Stepwise substitution of an antibody Fv against a prophage protein

The target was a prophage protein from the Klebsiella/Raoultella group, or possibly one domain of it: MNTEYFNGLKAGFKGAPLDAENAIFPVVDMINAASFLLRTAGRHETGMILLEIAEEYASLVAENINRGDTEAHDE

The starting Fv, numbered sequentially along each chain, was: VH: EVQLVESGGGVVQPGGSLRLSCVASGFTFSNYSMNWVRQAPGKGLEWVAFVYYVVDLKYYAESVRGRFTISRDDSKNTVFLQMDSLRPEDTAIYYCAKGAGGYYNILGGLALDHWGQGTLVTVSS VL: QSALTQPASVSGSPGQSITISCTGTTSDIGGDGYVSWYQQHPGKAPKAIIFDDSKRPSGISNRFSGSKFGNTASLTISGLQAEDEADYYCAALGGEFTLLFGGGTKVTVL

Structure prediction before any mutation:
Amino acid sequence: MNTEYFNGLKAGFKGAPLDAENAIFPVVDMINAASFLLRTAGRHETGMILLEIAEEYASLVAENINRGDTEAHDE
Amino acid sequence: EVQLVESGGGVVQPGGSLRLSCVASGFTFSNYSMNWVRQAPGKGLEWVAFVYYVVDLKYYAESVRGRFTISRDDSKNTVFLQMDSLRPEDTAIYYCAKGAGGYYNILGGLALDHWGQGTLVTVSS
Amino acid sequence: QSALTQPASVSGSPGQSITISCTGTTSDIGGDGYVSWYQQHPGKAPKAIIFDDSKRPSGISNRFSGSKFGNTASLTISGLQAEDEADYYCAALGGEFTLLFGGGTKVTVL
Repeated sequence: MNTEYFNGLKAGFKGAPLDAENAIFPVVDMINAASFLLRTAGRHETGMILLEIAEEYASLVAENINRGDTEAHDE
Repeated sequence: EVQLVESGGGVVQPGGSLRLSCVASGFTFSNYSMNWVRQAPGKGLEWVAFVYYVVDLKYYAESVRGRFTISRDDSKNTVFLQMDSLRPEDTAIYYCAKGAGGYYNILGGLALDHWGQGTLVTVSS
Repeated sequence: QSALTQPASVSGSPGQSITISCTGTTSDIGGDGYVSWYQQHPGKAPKAIIFDDSKRPSGISNRFSGSKFGNTASLTISGLQAEDEADYYCAALGGEFTLLFGGGTKVTVL
């Protein structure tokens, strides 16, 4: 993930936890909700949108952890 | 114990604007979705708006879409409702309501486990 | 307007059981969606009494029970008491994280 894209995601998720211990709960929440919506008639598009948001957030958290291994994290 | 205190209600003319605030205490505000629900005089409950706790994910009732904006400031434990282009049919008590926590918080966040006392909005000439 | 149908009123005598129905569609009640129930006494804010179809929040009497079958959710109040006299609203998930409320049911204790 390049730095410009990483900073864009970080800005989009401003205020969200970026450490693994706190971020795992909203990641699980978004995945479970997306899974439910994808199995529900008439809600498939909303399920896909939420799944994409969950993927972006999880990727941001993972990248923040990788960068934090060499720097102080900003959580 | 959970407390939600709404403010900002009042009397305005049609086409006017108001901003409602709801100050939260007794829980970790940043971990819960927040909602506005209204009740017109002598009428039932109508859900108005929802904001998720992780990302700027917002949803609105069709009756207010494009006119109302929900927002939150986690540093102040506060959720807001900016109401523009107000109409007489927007006259109601506006309640702030906390979503239930845990797994499925987006879906369970539409289970409204704590409610404020409400603030009255009157839109009349 | 509500998209969920509730009876306008239900009455019962103290000690009896009453049931309030809430009928919707497959996309709100009939699927794997969540139904919640709220009690509102006159002049007071609503209070959650059932969420996730059948779960009671802490402090809610086990006299209140929720169930769902097909496109209809039901709230049952057993051992009816005078303080149960209130308005009751069901709610279910609508499209795109919207919440739909029923029109409300006035419970009268005779």

All structures and effects on binding were computed, not measured, and rest on how each modelled interface was assessed.

Step 1. One substitution was made to the starting design, Y to F at position 53 of VH, and the predicted outcome for binding was essentially no change. The tyrosine had rested against target P26. Phenylalanine keeps the ring without the hydroxyl, but the variant could not be placed reliably, so it was uncertain whether the contact survived. The starting design remained the template.

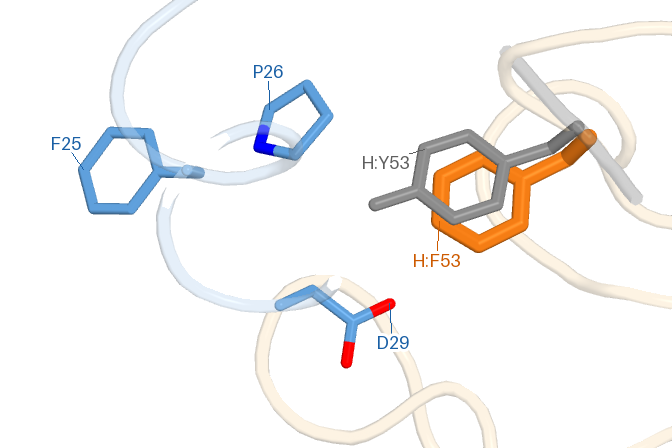
Y to F at VH position 53 near target F25, P26 and D29, with the old side chain gray, the new one orange and target residues blue. Only one of the repeated predictions is pictured each time, with dashes for its possible hydrogen bonds; only those that persist from model to model count as bonds in the text.

Step 2. The main effect of Y to D at position 52 of VH, with G to S at position 33 of VL, was to weaken the predicted interaction. VH Y52 had hydrogen-bonded to target D29 and lain against M30, while VL G33 only grazed target F36. No dependable structure emerged, but an aspartate facing D29 could have replaced a hydrogen bond with repulsion. Neither substitution was kept.

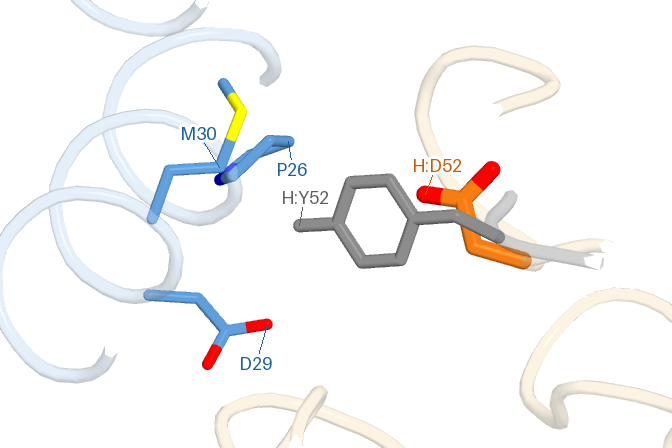
Y to D at VH position 52, with target P26, D29 and M30.

Step 3. Once V to A at position 54 and I to V at position 106 of VH, and F to L at position 97 of VL, were in the sequence, predicted affinity was lower. VH V54 had contacted target F13, P26 and Y57; VH I106, target M30, A33 and L50; and VL F97, target L37 and T46. Every replacement was smaller and may have left hydrophobic surface uncovered, though the new arrangement was unresolved. The template stood.

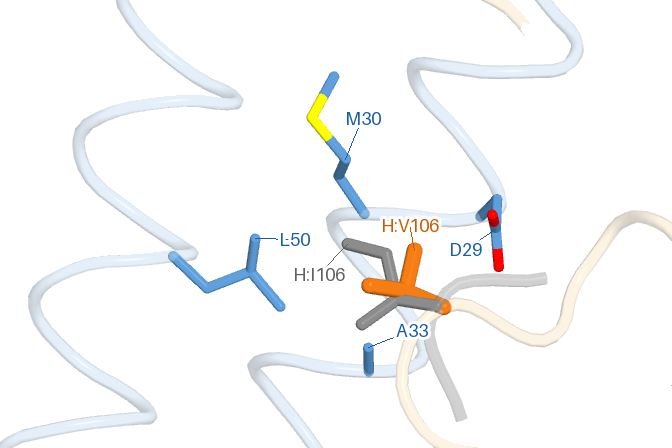
I to V at VH position 106, with target D29, M30, A33 and L50.

Step 4. What V to F at position 54 and Y to V at position 104 of VH did, together with F to A at position 97 of VL, was reduce predicted binding. VH Y104 had only skirted target D29 and N32. Alanine removed the VL ring that met target L37, and phenylalanine may have crowded the site beside target F13. Without a trustworthy model these explanations could not be separated, and the variant was dropped.

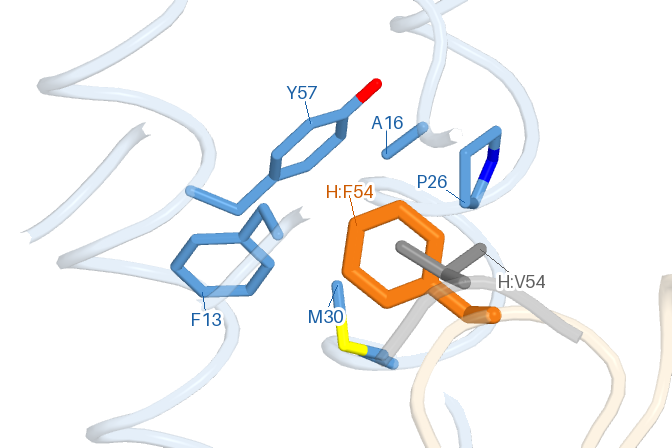
V to F at VH position 54, with target F13, A16, P26, M30 and Y57.

Step 5. Two substitutions were made, N to R at position 105 of VH and E to N at position 96 of VL, and the computed outcome was a decline. VH N105 had bonded to target D29 through its backbone, and VL E96 had brushed target T46. Arginine might have been expected to suit the nearby acid, but no credible complex was obtained and the contacts did not explain the loss. Both were discarded.

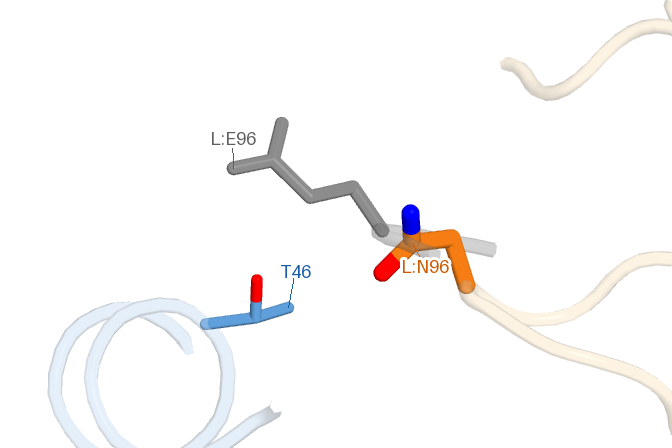
E to N at VL position 96, with target T46.

Step 6. The notable feature of Y to S at position 103 of VH, with G to N at position 33 of VL, was that the pair strengthened the predicted interaction. VH Y103 had leaned on target V28, whereas the serine made no consistent contact, and VL N33 stayed as peripheral to target F36 as the glycine. VH N105 also lost its backbone bond to target D29, and VH I106 its contact with target L50. These losses did not explain the gain, although shedding a bulky ring may have let the loop resettle. This variant became the template.

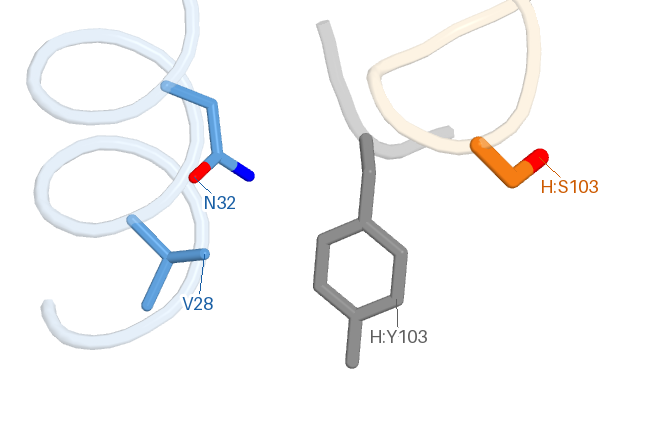
Y to S at VH position 103, with target V28 and N32.

Step 7. With L to F at position 93 and F to Y at position 97 of VL in place, predicted affinity was far lower. VL L93 had lain against target F36, and VL F97 against target L37, T46 and L50. The variant had no reliable placement. A rigid ring may have fitted poorly at 93, or a hydroxyl at 97 may have been buried without a partner. The template was retained.

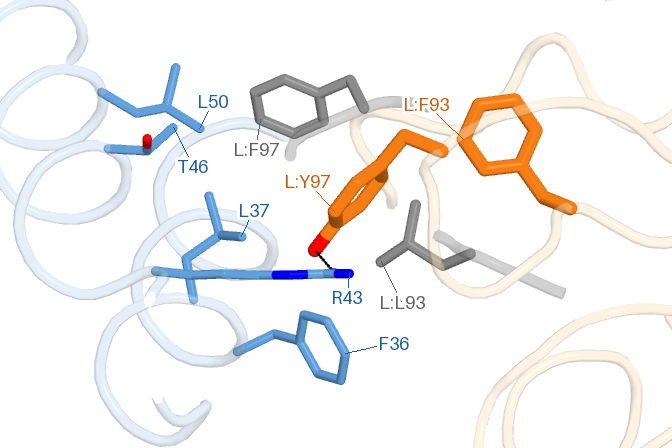
L to F at position 93 and F to Y at position 97 of VL, with target F36, L37, R43, T46 and L50.

Step 8. Combining I to V at position 106 of VH with L to W at position 93 of VL sharply reduced predicted binding. In this template VH I106 met target A33 and F36, and VL L93 also met F36. Shrinking one neighbour of that ring while enlarging the other plausibly spoiled the fit, although no secure model showed it. Neither was carried forward.

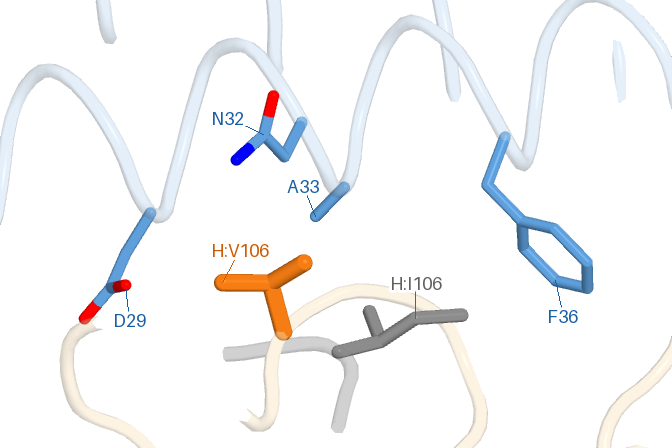
I to V at VH position 106, with target D29, N32, A33 and F36.

Step 9. Three substitutions were made in VH: V to I at position 54, G to N at position 102 and L to V at position 107. The predicted outcome was a decline. VH V54 had sat among target F13, P26, M30 and Y57, and VH G102 had no regular partner. VH L107 had reached target A33 and L50, which a shorter valine might not, and bonded to D29 through its backbone. The new geometry was indeterminate, and the template stayed.

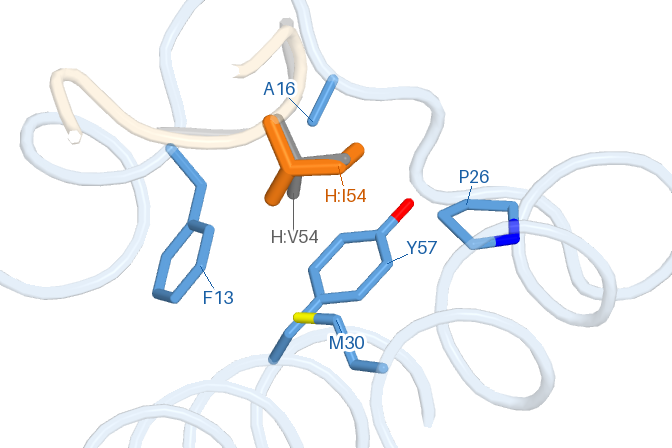
V to I at VH position 54, with target F13, A16, P26, M30 and Y57.

Step 10. The point about N to G at position 105 of VH was that it left the predicted interaction much as it was. Asparagine and glycine alike made only glancing contact with target D29, suggesting that the side chain contributed little in this template. The asparagine was retained.

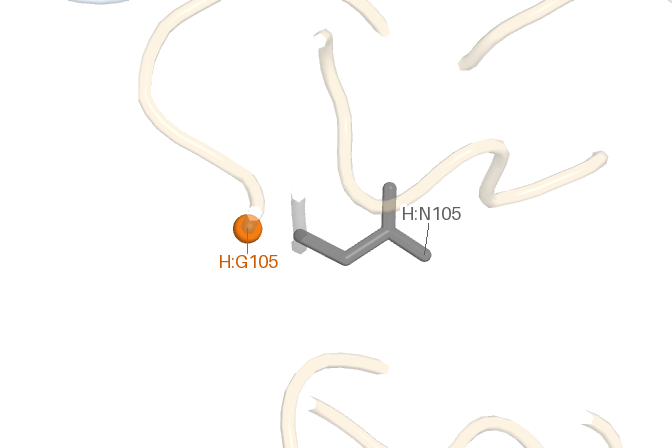
N to G at VH position 105, with no target residue close enough to be drawn.

Step 11. Once Y to E at position 52 and G to A at position 108 of VH, and D to G at position 32 of VL, were introduced, predicted affinity was much lower. VH Y52 had engaged target D29 and M30, VH G108 had bordered D29, and VL D32 had contacted target F36. As in step 2, an acid was introduced beside D29 and no convincing complex resulted. Repulsion was again plausible but not isolated, and the set was rejected.

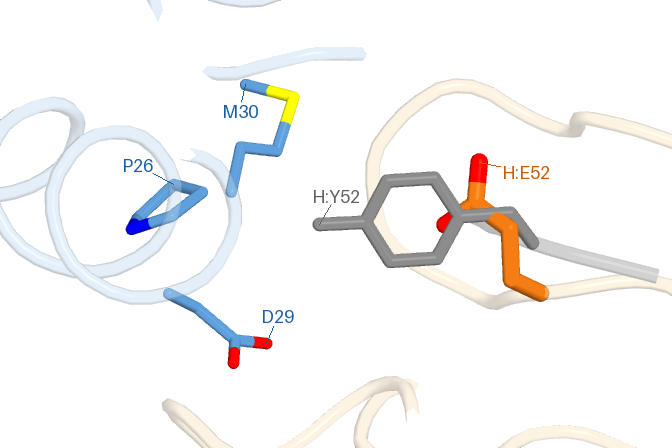
Y to E at VH position 52, with target P26, D29 and M30.

Step 12. What L to E at position 93 of VL did was greatly reduce predicted binding. The leucine had covered part of target F36, and the glutamate variant could not be positioned with confidence, despite the prospect of pairing with nearby target R43. This lone substitution implicated the position directly. Read with steps 7 and 8, it suggested a preference for a medium-sized aliphatic side chain, and leucine was kept.

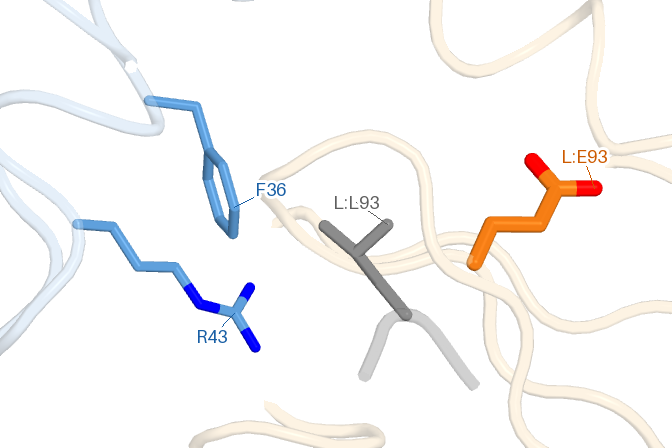
L to E at VL position 93, with target F36 and R43.

Step 13. The binder received I to F at position 106 of VH and G to R at position 95 of VL, and the predicted outcome was an improvement. Where the isoleucine had met target A33 and F36, VH F106 met A33 and L50 and formed a backbone hydrogen bond to D29. The ring may have better filled the space over the small alanine. VL R95 lightly approached target G42 and R43, the glycine having neared only R43.

The pose also shifted: VH Y59 gained contact with target T46, VH Y104 with target F25, and VL S27 a backbone bond to target R43, while VL F97 left target L37 and L50. Neither substitution could be credited alone, and both entered the template.

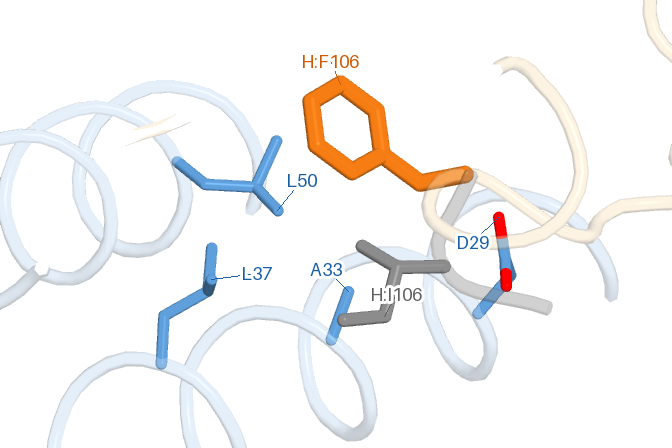
I to F at VH position 106, with the old binder laid onto the new pose and target D29, A33, L37 and L50.

Step 14. The chief consequence of L to R at position 57 and F to M at position 106 of VH was a much weaker predicted interaction. VH L57 had lain at the edge of target I49, L50 and I53, a nonpolar patch unlikely to welcome a charge. Methionine, meanwhile, removed the ring over target A33 and L50. The complex was too uncertain to distinguish these causes, and the template was unchanged.

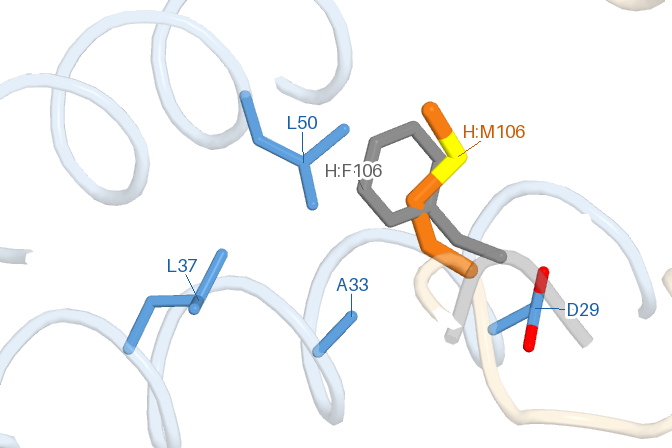
F to M at VH position 106, with target D29, A33, L37 and L50.

Step 15. Once V to L at position 54 and Y to L at position 104 of VH, and F to W at position 97 of VL, were present, predicted affinity was higher. VH V54 had by then contacted only target F13, whereas leucine also reached A16, M30 and Y57. VL W97 met target L37, where the phenylalanine had merely grazed T46. VH L104 kept target F25 but gave up the tyrosine's contacts with P26 and D29. Fuller hydrophobic coverage at 54 and 97 may have outweighed that loss, and all three were adopted.

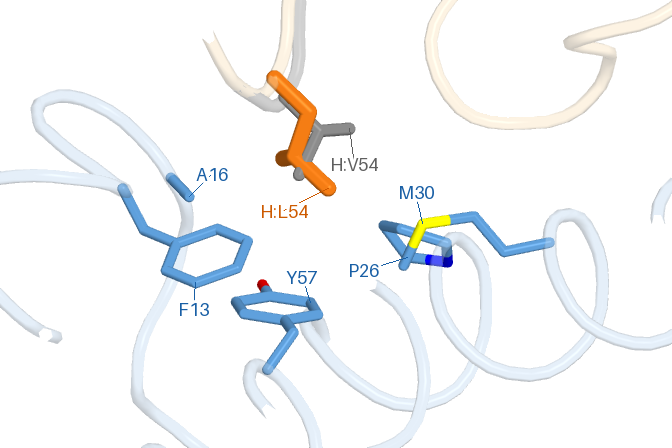
V to L at VH position 54, with target F13, A16, P26, M30 and Y57.

Step 16. Together, L to R at position 54 and S to P at position 103 of VH, and E to Q at position 96 of VL, cut predicted binding severely. Arginine brought charge to the hydrophobic site around target F13, and proline constrained a loop lying loosely by target F25, P26 and D29. VL E96 had by now formed hydrogen bonds with target G42 and T46 and lay against R43 and E45. Glutamine would have removed the like charge beside E45 but perhaps weakened the bonding to T46. No reliable structure settled the matter, and none was kept.

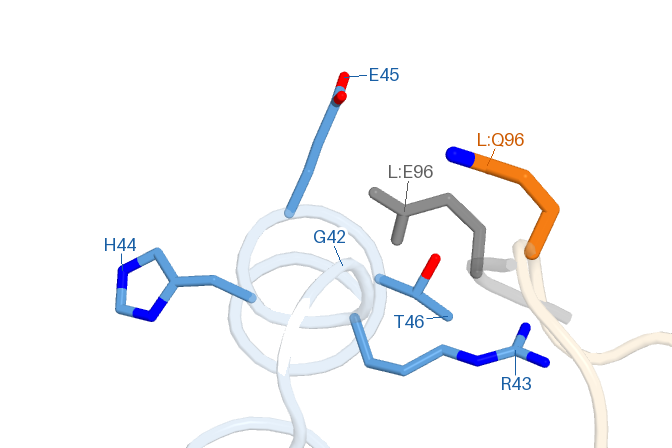
E to Q at VL position 96, with target G42, R43, H44, E45 and T46.

Step 17. A single substitution was made, L to N at position 104 of VH, and the computed outcome was an improvement. Leucine had contacted only target F25; asparagine kept that contact and added D29. An amide probably suited this boundary between a ring and an acid better than a purely nonpolar group, although no new hydrogen bond was seen. The variant became the template.

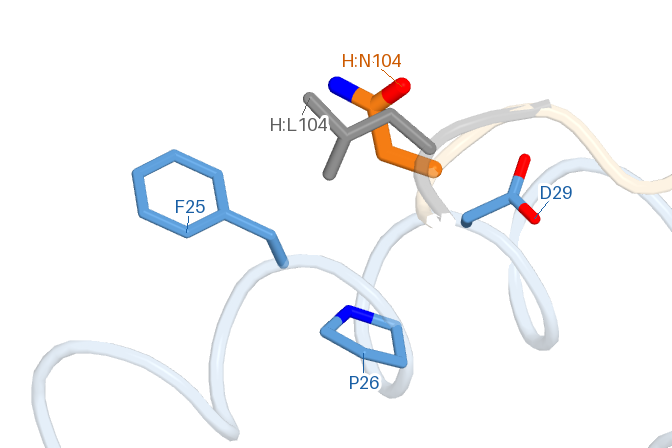
L to N at VH position 104, with target F25, P26 and D29.

Step 18. The effect of V to I at position 55 of VH, with E to D at position 96 of VL, was to weaken the predicted interaction greatly. VH V55 had fitted against target F13 and I53, where an extra carbon may have been too much. Aspartate kept the charge of VL E96 but perhaps lacked the reach to bond with the side chain and backbone of target T46. The variant's placement was doubtful, and both were rejected.

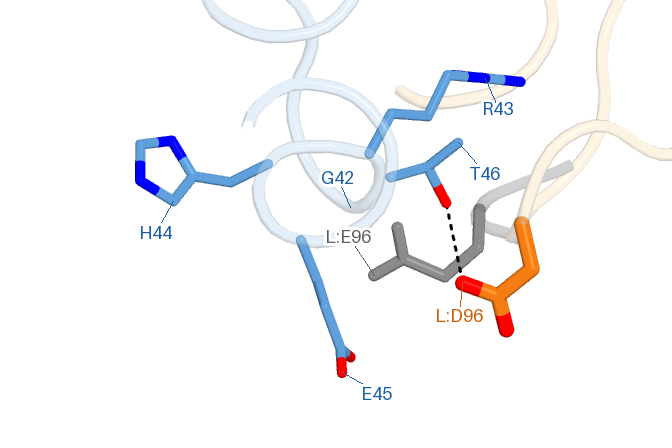
E to D at VL position 96, with target G42, R43, H44, E45 and T46.

The best design was that of step 17, predicted with a confident interface to bind far better than the start. It carried the new residues L54, S103, N104 and F106 in VH and N33, R95 and W97 in VL.

Its sequence was: VH: EVQLVESGGGVVQPGGSLRLSCVASGFTFSNYSMNWVRQAPGKGLEWVAFVYYLVDLKYYAESVRGRFTISRDDSKNTVFLQMDSLRPEDTAIYYCAKGAGGSNNFLGGLALDHWGQGTLVTVSS VL: QSALTQPASVSGSPGQSITISCTGTTSDIGGDNYVSWYQQHPGKAPKAIIFDDSKRPSGISNRFSGSKFGNTASLTISGLQAEDEADYYCAALGREWTLLFGGGTKVTVL

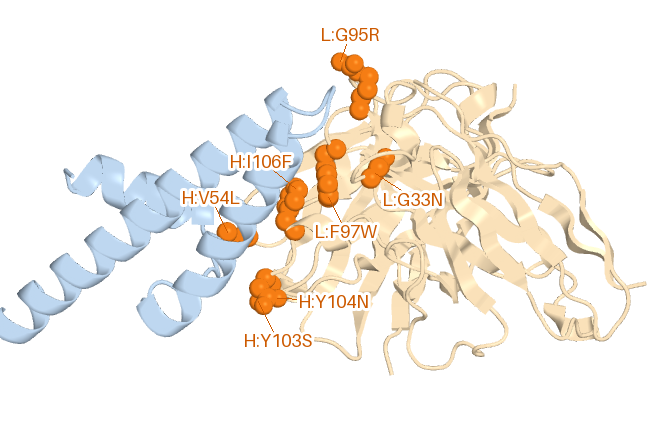
The whole final complex, with the target pale blue, the binder pale orange and side chains differing from the start as orange spheres.

Overall, the predictions favored closely fitted hydrophobic side chains against the target's helices. In VH, these were L54 at target F13, A16, P26 and M30; V55 and L57 at target I53; Y52 at target M30; F106 at target A33 and L50; and L107 at target A33 and F36. In VL, they favored W97 at target L37 and leucine at 93, near target F36 and R43.

The favored polar contacts relied heavily on backbone, with VH N105 and F106 bonding to target D29, and VL S27, L93 and G94 to target R43. Side chains mattered too: a small amide at VH 104 beside target F25 and D29, and VH Y59 and VL E96 bonding to target T46.

The predictions most clearly disfavored glutamate at VL 93. Less certainly, since these were tested only in combination, they argued against acids at VH 52, arginine at VH 54 or 57, rings at VL 93, smaller side chains at VH 106 and 107 or VL 97, and even conservative replacement of VL E96.